# Antibody substitutions against a bacterial transcriptional activator domain

The starting design is an antibody Fv set against a largely helical, arginine-rich patch of a bacterial transcriptional activator domain-containing protein from Actinomycetes.

Target: MRHLAMSYARSGRTGDAEALFVRLLMLDPYDERVHRSRVRTLLRAGRHGEARRAFARWAHAMAEIDAPVPDAEMLPARALPPPL

Starting design: VH: DVQLQESGPSLVKPSQTLSLTCSVTGDSVRSSFWSWIRKFPGNRLEYMGYVLNSRFIYYNPSLKSRISITRDTSKNQYYLDLNSVTTEDTATYYCANDVKNYWGQGTLVTVSA VL: DIVLTQSPATLSVTPGNSVSLSCRASQSVSNYLHWYQQKSHESPRLLIKFASTLVSGIPSRFSGSGSGTDFTLSINSVETEDFGMYFCQQDDSDLITFGGGTKLEIK

Co-folded model of the target and the binder:
């Protein structure tokens, strides 16, 4: 499911990616990889209001499990695809 | 107990760059969206933009050619630079995190010859 | 761009009376509409978030309603400390904008 969500995000299908990210977070609300991917996807799409709300939800989820507050540096710009 | 405090000049000449600093205590500038908002004479508010990090920054399209918002995480500060100001840029400038509802007290900047 | 039109521009009221302030969006913003109060020489104060959610610490005489394009801030039994400016703000998608404001003043 996460792989499909990332594929939608890369193809500019932001709404379809968002729907899958929300479903993934229903299964594991504390999956930091999914939160980070969701926020990054919204930021790249220029959906600033949604990105701010998604980041706040990520921070709240980490606080519930006493994990460190999300660092904005954990949101690297999409620079390069991995080699492979 | 988060505090935001604006600092910078209260008077700027036309065509110059308006530069302000926001000092944040009680929270980290690395952890959220930190914004600049201004209030004009006549009580109109304008959302100027925010910084999340060096790659994710929002600027109001009306300001995009003139505005820069940056941060220094080692000082826990973030900054506003507004280029080529005119008297129409006279306003009270607020640093804020409107998502978390944190506001500075505001600083009046007058643009006058 | 999304324009928020607030009406009336000025509202004169006697303390104890109730009022409603309007915010109309040029296109749907769903429920991503927030209300602020700003008194003279103070920073904006968030009253209502997401159209109708009362912020902790805000008096219950404040309430918000609406969705889509038409939003209302209601103040039941206005008190003297309520006079000042009221702004709506939207942050639905790609723009973040404020309305022009309503001035609430003593009659």
């Amino acid at each position: 499911m996460r792989h499909l969500a990332m594929s939608y995000a890369r193809s500019g299908r932001t709404g379809d990616a968002e729907a899958l990210f929300v479903r993934l977070l229903m299964l594991d609300p504390y999956d930091e990889r999914v939160h980070r991917s969701r926020v990054r996807t919204l930021l790249r799409a220029g959906r600033h209001g949604e990105a701010r709300r998604a980041f706040a939800r990520w921070a709240h989820a980490m606080a519930e499990i006493d994990a460190p507050v999300p660092d904005a540096e954990m949101l690297p710009a999409r620079a390069l695809p991995p080699p492979l | 107990d988060v505090q935001l405090q604006e600092s910078g000049p209260s008077l700027v000449k036309p065509s110059q760059t308006l530069s302000l600093t926001c000092s944040v205590t009680g929270d980290s500038v690395r952890s959220s969206f930190w914004s600049w908002i201004r209030k004009f004479p006549g009580n109109r508010l304008e959302y100027m933009g925010y910084v999340l990090n060096s790659r994710f920054i929002y600027y109001n399209p009306s300001l995009k050619s003139r505005i820069s918002i940056t941060r220094d995480t080692s000082k826990n500060q973030y900054y506003l630079d507004l280029n080529s100001v005119t008297t129409e840029d006279t306003a009270t400038y607020y640093c804020a995190n409107d998502v978390k509802n944190y506001w500075g007290q505001g600083t009046l900047v007058t643009v006058s010859a | 761009d999304i324009v928020l039109t607030q009406s009336p521009a000025t509202l004169s009221v006697t303390p104890g009376n109730s009022v409603s302030l309007s915010c109309r969006a040029s296109q749907s913003v769903s429920n991503y509409l927030h209300w602020y109060q700003q008194k003279s020489h103070e920073s904006p104060r968030l009253l209502i978030k997401f159209a109708s959610t009362l912020v902790s610490g805000i008096p219950s005489r404040f309430s918000g309603s609406g969705s889509g394009t038409d939003f209302t801030l209601s103040i039941n039994s206005v008190e003297t400390e309520d006079f000042g400016m009221y702004f709506c703000q939207q942050d639905d998608s790609d723009l973040i904008t404020f309305g022009g404001g309503t001035k609430l003043e003593i009659k």

The heavy chain covers target Leu43, His48, Arg52, Phe55 and the stretch from Asp71 to Ala77, while the light chain meets target His48, Gly49, Arg52 and Arg53. Numbering is sequential along each chain. Every structure and binding outcome here is computed, not measured. Each variant is compared with the reference, the best design up to that point.

## 1. What does heavy-chain Leu52Lys do?

The leucine packs against target Leu43, Phe55 and Ala72.

Prediction: Binding is much weaker, and no reliable pose emerges. A charged lysine probably suits this hydrophobic patch poorly.

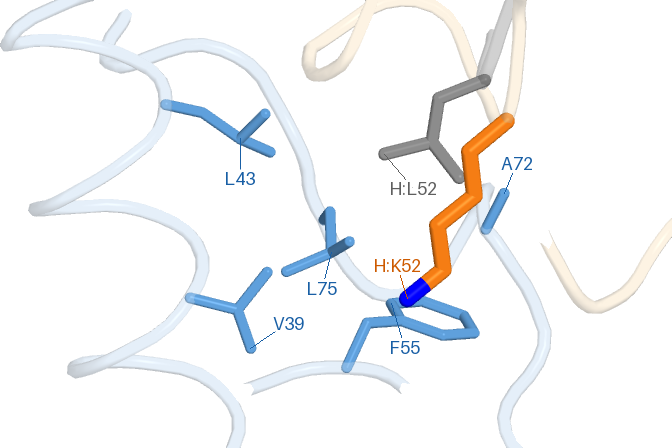
Heavy-chain Leu52Lys overlaid on the reference pose near target Leu43, Phe55 and Ala72, with the old side chain gray, the new orange and target residues blue. In every panel, a dashed line is a polar contact in that particular model; the text follows the consensus of the predictions, so the two can differ.

## 2. How does light-chain Asp91Tyr fare?

The aspartate forms salt bridges with target Arg52 and Arg53, and its backbone hydrogen-bonds to Arg53.

Prediction: A large loss, with the pose left uncertain. The likely cause is removing the negative charge that pairs with these arginines.

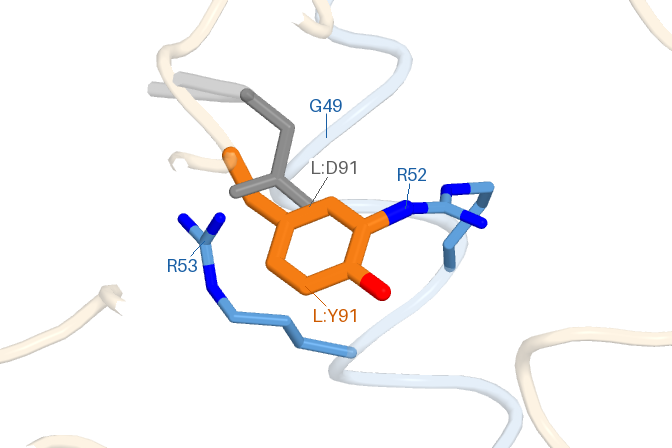
Light-chain Asp91Tyr beside target Arg52 and Arg53.

## 3. What follows from heavy-chain Arg30Asn/Tyr58Pro?

The arginine makes a salt bridge with target Asp71 and a backbone hydrogen bond with Ala72. The tyrosine rests on target His48.

Prediction: The pair is computed to be strongly unfavorable and yields no dependable pose. Losing either the charge or the ring could be responsible.

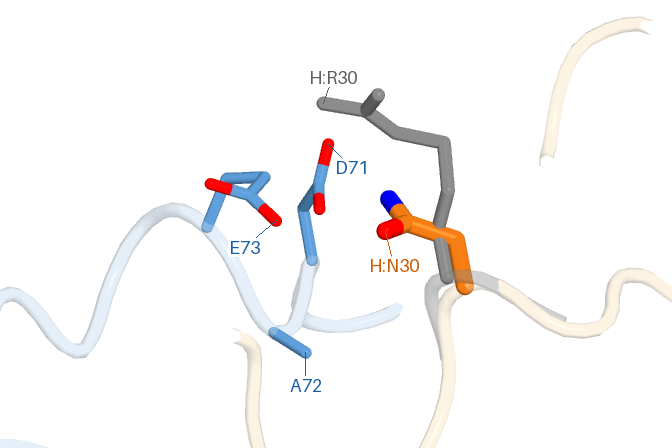
Heavy-chain Arg30Asn overlaid on the reference pose near target Asp71 and Ala72.

## 4. What is the effect of heavy-chain Phe56Val?

The ring lies against target Leu43, Leu75 and Pro76.

Prediction: Binding is weaker, and the antibody cannot be placed with confidence. Valine is hydrophobic too, but probably too short to span these residues.

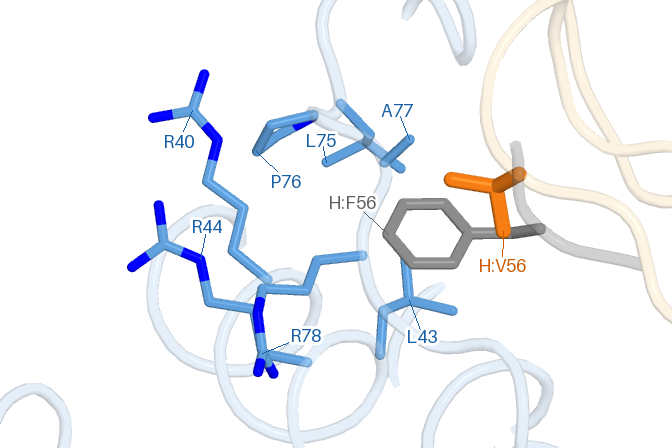
Heavy-chain Phe56Val near target Leu43, Leu75 and Pro76.

## 5. How does heavy-chain Phe33Ile/Val99Ile compare?

The phenylalanine contacts target Leu43, Arg52 and Phe55, and the valine also touches Arg52.

Prediction: Much weaker binding, without a trustworthy pose. Packing around target Arg52 may depend on shape, though neither substitution can be blamed individually.

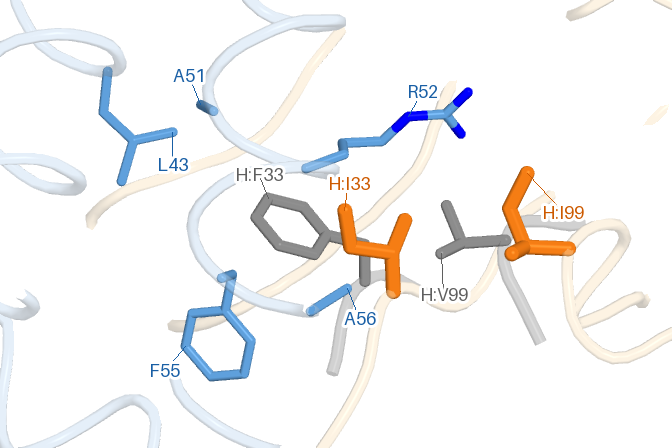
Heavy-chain Phe33Ile/Val99Ile overlaid on the reference pose near target Leu43, Arg52 and Phe55.

## 6. What does heavy-chain Arg55Glu do?

The arginine leans on target Ala77.

Prediction: A gain, and this variant becomes the reference. Glutamate keeps that contact and hydrogen-bonds to the Ala77 backbone. Light-chain Ser93 gains a hydrogen bond to target Glu50, while light-chain Phe50 leaves target Arg53. Removing a positive charge near target Arg78 may explain the benefit.

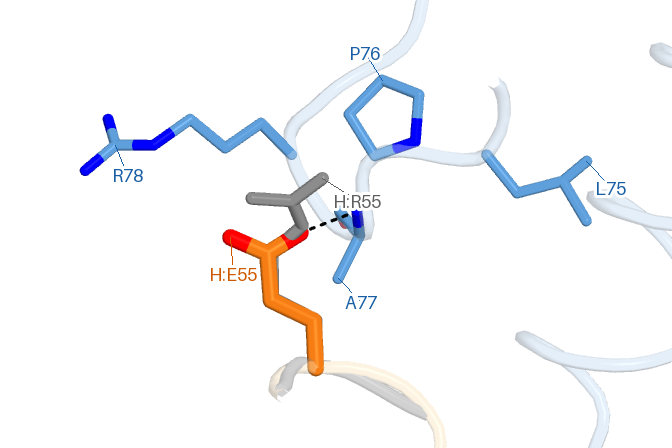
Heavy-chain Arg55Glu beside target Ala77 and Arg78.

## 7. How does light-chain Asp94Thr fare?

The aspartate only grazes target Gly46, Arg47 and His48.

Prediction: Binding is stronger, so the threonine joins heavy-chain Glu55 in the reference. It packs against target Arg47, which suggests that a close fit is worth more here than a loosely placed charge.

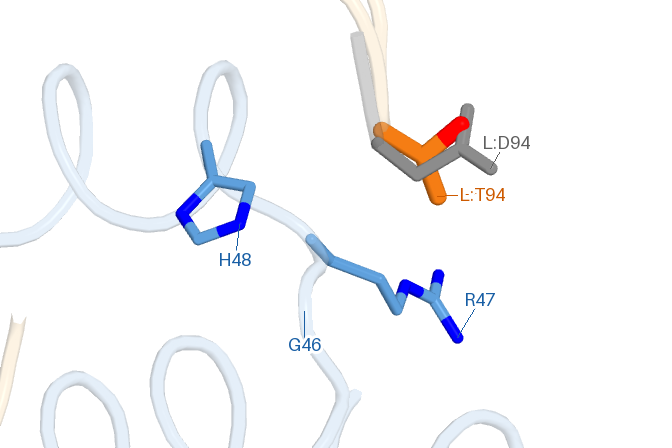
Light-chain Asp94Thr near target Gly46, Arg47 and His48.

## 8. What follows from heavy-chain Glu55Pro?

The glutamate touches target Ala77 and hydrogen-bonds to its backbone.

Prediction: Binding is essentially unchanged, and glutamate stays. Proline merely brushes target Ala77, Arg78 and Ala79, and heavy-chain Phe56 loses contact with target Arg44. The earlier gain therefore seems to owe more to removing arginine than to the hydrogen bond.

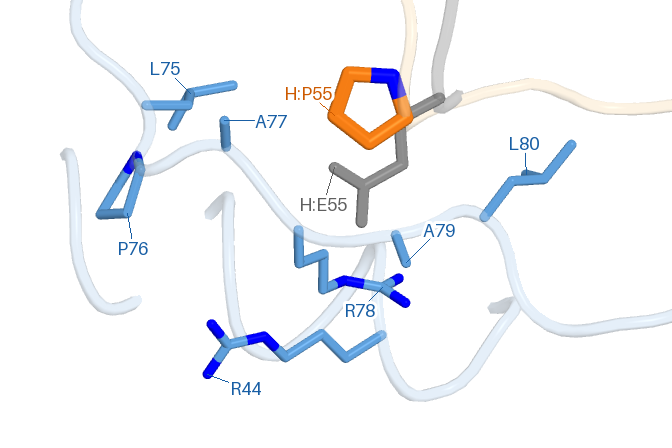
Heavy-chain Glu55Pro near target Ala77, Arg78 and Ala79.

## 9. What is the effect of light-chain Asp91Leu?

This aspartate still pairs with target Arg52 and Arg53.

Prediction: The substitution is computed to be highly unfavorable, with no settled pose. Leucine is smaller than tyrosine but likewise uncharged, so bulk alone seems an unlikely explanation.

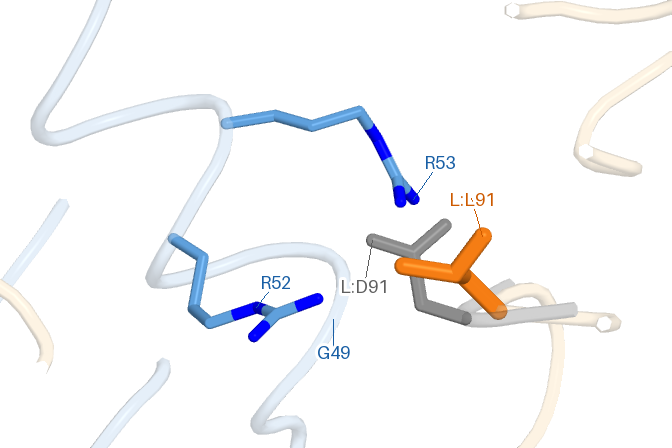
Light-chain Asp91Leu overlaid on the reference pose near target Arg52 and Arg53.

## 10. How does heavy-chain Asp98Tyr compare?

The aspartate forms a salt bridge with target Arg52.

Prediction: A large loss, and the pose is unreliable. Tyrosine removes a counter-charge for the arginine and may also crowd it.

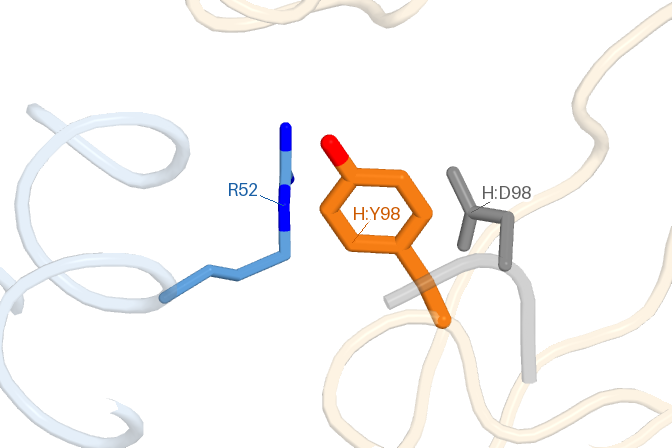
Heavy-chain Asp98Tyr beside target Arg52.

## 11. What does light-chain Ile96Pro do?

The isoleucine packs against target Arg52.

Prediction: Binding is weaker. Proline hardly reaches the arginine, and light-chain Ser93 loses its backbone hydrogen bonds to target His48 and Gly49. Heavy-chain Phe56 leaves target Arg44, while heavy-chain Phe33 gains contact with target Leu43. Proline may distort the light-chain loop.

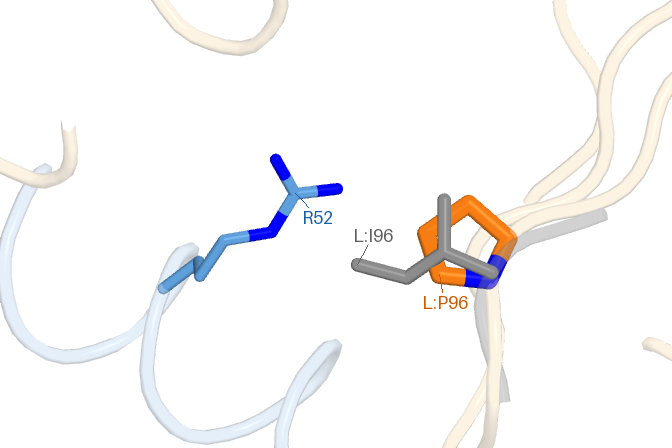
Light-chain Ile96Pro beside target Arg52.

## 12. How does light-chain Asp91Asn fare?

An amide replaces the carboxylate that bridges target Arg52 and Arg53.

Prediction: Binding is far weaker, with no credible pose. Asparagine nearly matches aspartate in size and shape, so all the substitutions here point to a need for negative charge.

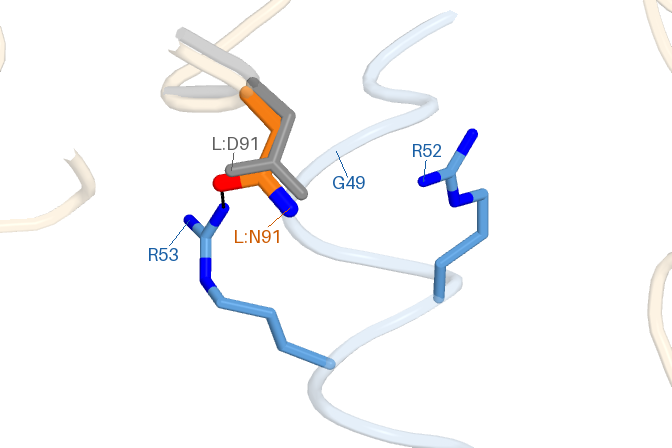
Light-chain Asp91Asn beside target Arg52 and Arg53.

## 13. What follows from heavy-chain Tyr58Ile?

The tyrosine ring sits against target His48.

Prediction: A large loss, leaving the binding mode unclear. A flat ring probably fits the histidine better than a branched side chain does. Losing this tyrosine could also account for variant 3, so the role of heavy-chain Arg30 remains open.

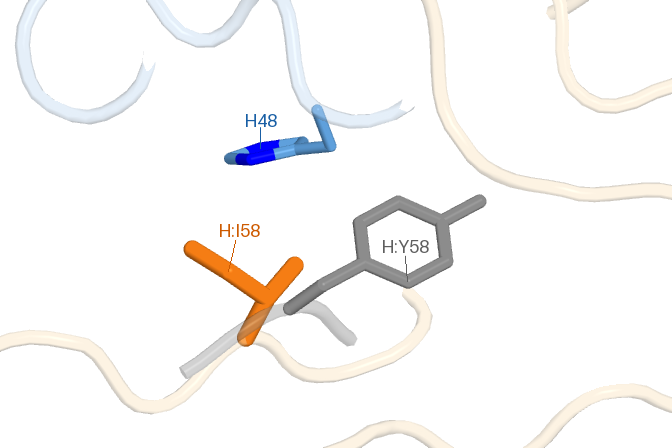
Heavy-chain Tyr58Ile beside target His48.

## 14. What is the effect of heavy-chain Asn53Thr/Ile57Thr?

The asparagine hydrogen-bonds to the backbone of target Ala72, and the isoleucine scarcely touches target His48.

Prediction: The pair is computed to be favorable, and both enter the reference. Heavy-chain Thr53 packs against target Ala72, while Thr57 remains peripheral. Heavy-chain Ser31 now hydrogen-bonds to the backbone of target Pro70 and Ala72, and heavy-chain Arg30 gives up its bond to Ala72. This rearrangement may underlie the gain, but neither substitution is tested alone.

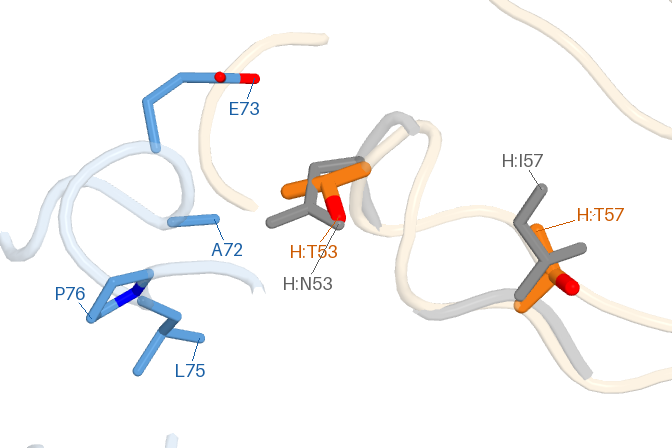
Heavy-chain Asn53Thr/Ile57Thr, with target Ala72, Glu73 and Leu75.

## 15. How does heavy-chain Ser31Asn/light-chain Tyr32Leu compare?

The serine bonds to the backbone of target Pro70 and Ala72, and the tyrosine lies on target Arg53.

Prediction: Binding is much weaker. Both new side chains only skim the target, and light-chain Asp91 and Asp92 lose their backbone hydrogen bonds to target Arg53. Some new heavy-chain packing apparently fails to compensate. Either substitution could drive the loss.

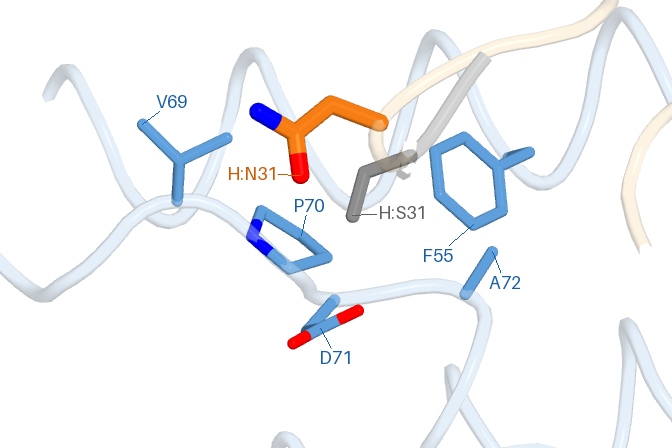
Heavy-chain Ser31Asn near target Pro70, Asp71 and Ala72.

## 16. What does light-chain Asp92Tyr/Thr94Asp do?

The aspartate's backbone hydrogen-bonds to target Arg53, and the threonine packs against target Arg47.

Prediction: A large loss. Light-chain Tyr92 keeps the backbone bond, but Asp94 only grazes target Gly49. Light-chain Ser93 loses its bonds to target His48 and Gly49, as does heavy-chain Ser31 to target Pro70. Undoing variant 7 probably contributes, though the tyrosine's share is unknown.

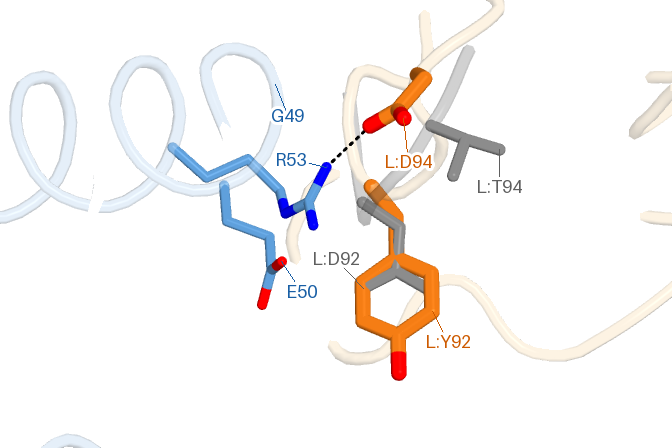
Light-chain Asp92Tyr/Thr94Asp near target Gly49, Glu50 and Arg53, with the reference overlaid on the new pose.

## What does this target want from a binder?

The best design is variant 14, carrying heavy-chain Asn53Thr/Arg55Glu/Ile57Thr and light-chain Asp94Thr. Its modelled interface is confident, and its predicted binding is much stronger than the starting design's.

Final design: VH: DVQLQESGPSLVKPSQTLSLTCSVTGDSVRSSFWSWIRKFPGNRLEYMGYVLTSEFTYYNPSLKSRISITRDTSKNQYYLDLNSVTTEDTATYYCANDVKNYWGQGTLVTVSA VL: DIVLTQSPATLSVTPGNSVSLSCRASQSVSNYLHWYQQKSHESPRLLIKFASTLVSGIPSRFSGSGSGTDFTLSINSVETEDFGMYFCQQDDSTLITFGGGTKLEIK

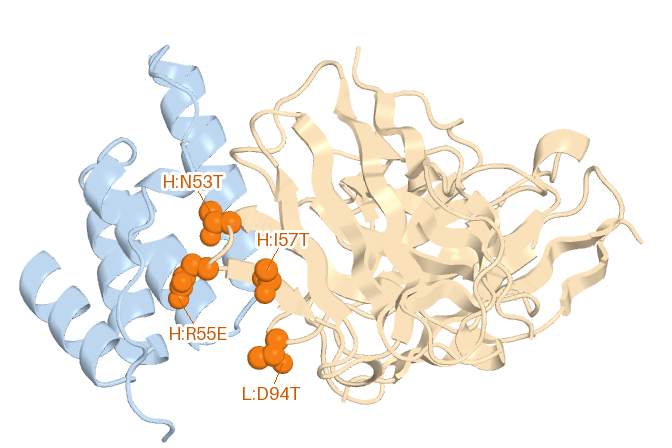
The final complex, with the target pale blue, the binder pale orange and the substituted side chains as orange spheres.

The predictions favor aspartates at light-chain 91, facing target Arg52 and Arg53, and at heavy-chain 98, facing Arg52. They favor hydrophobic heavy-chain Leu52 near target Ala72, aromatic heavy-chain Phe56 against target Leu43 and Leu75, and heavy-chain Tyr58 against target His48. Light-chain Ile96 also appears worth keeping.

At the edges, they favor threonine at light-chain 94, glutamate or proline over arginine at heavy-chain 55, and the heavy-chain Thr53/Thr57 pair. Evidence for retaining heavy-chain Arg30, Ser31, Phe33 and Val99, and light-chain Tyr32 and Asp92, comes only from paired substitutions.

The changes predicted to be worth avoiding are neutralizing the aspartates around target Arg52, putting lysine into the hydrophobic patch, trading the contacting rings for smaller aliphatic side chains, and placing proline at light-chain 96.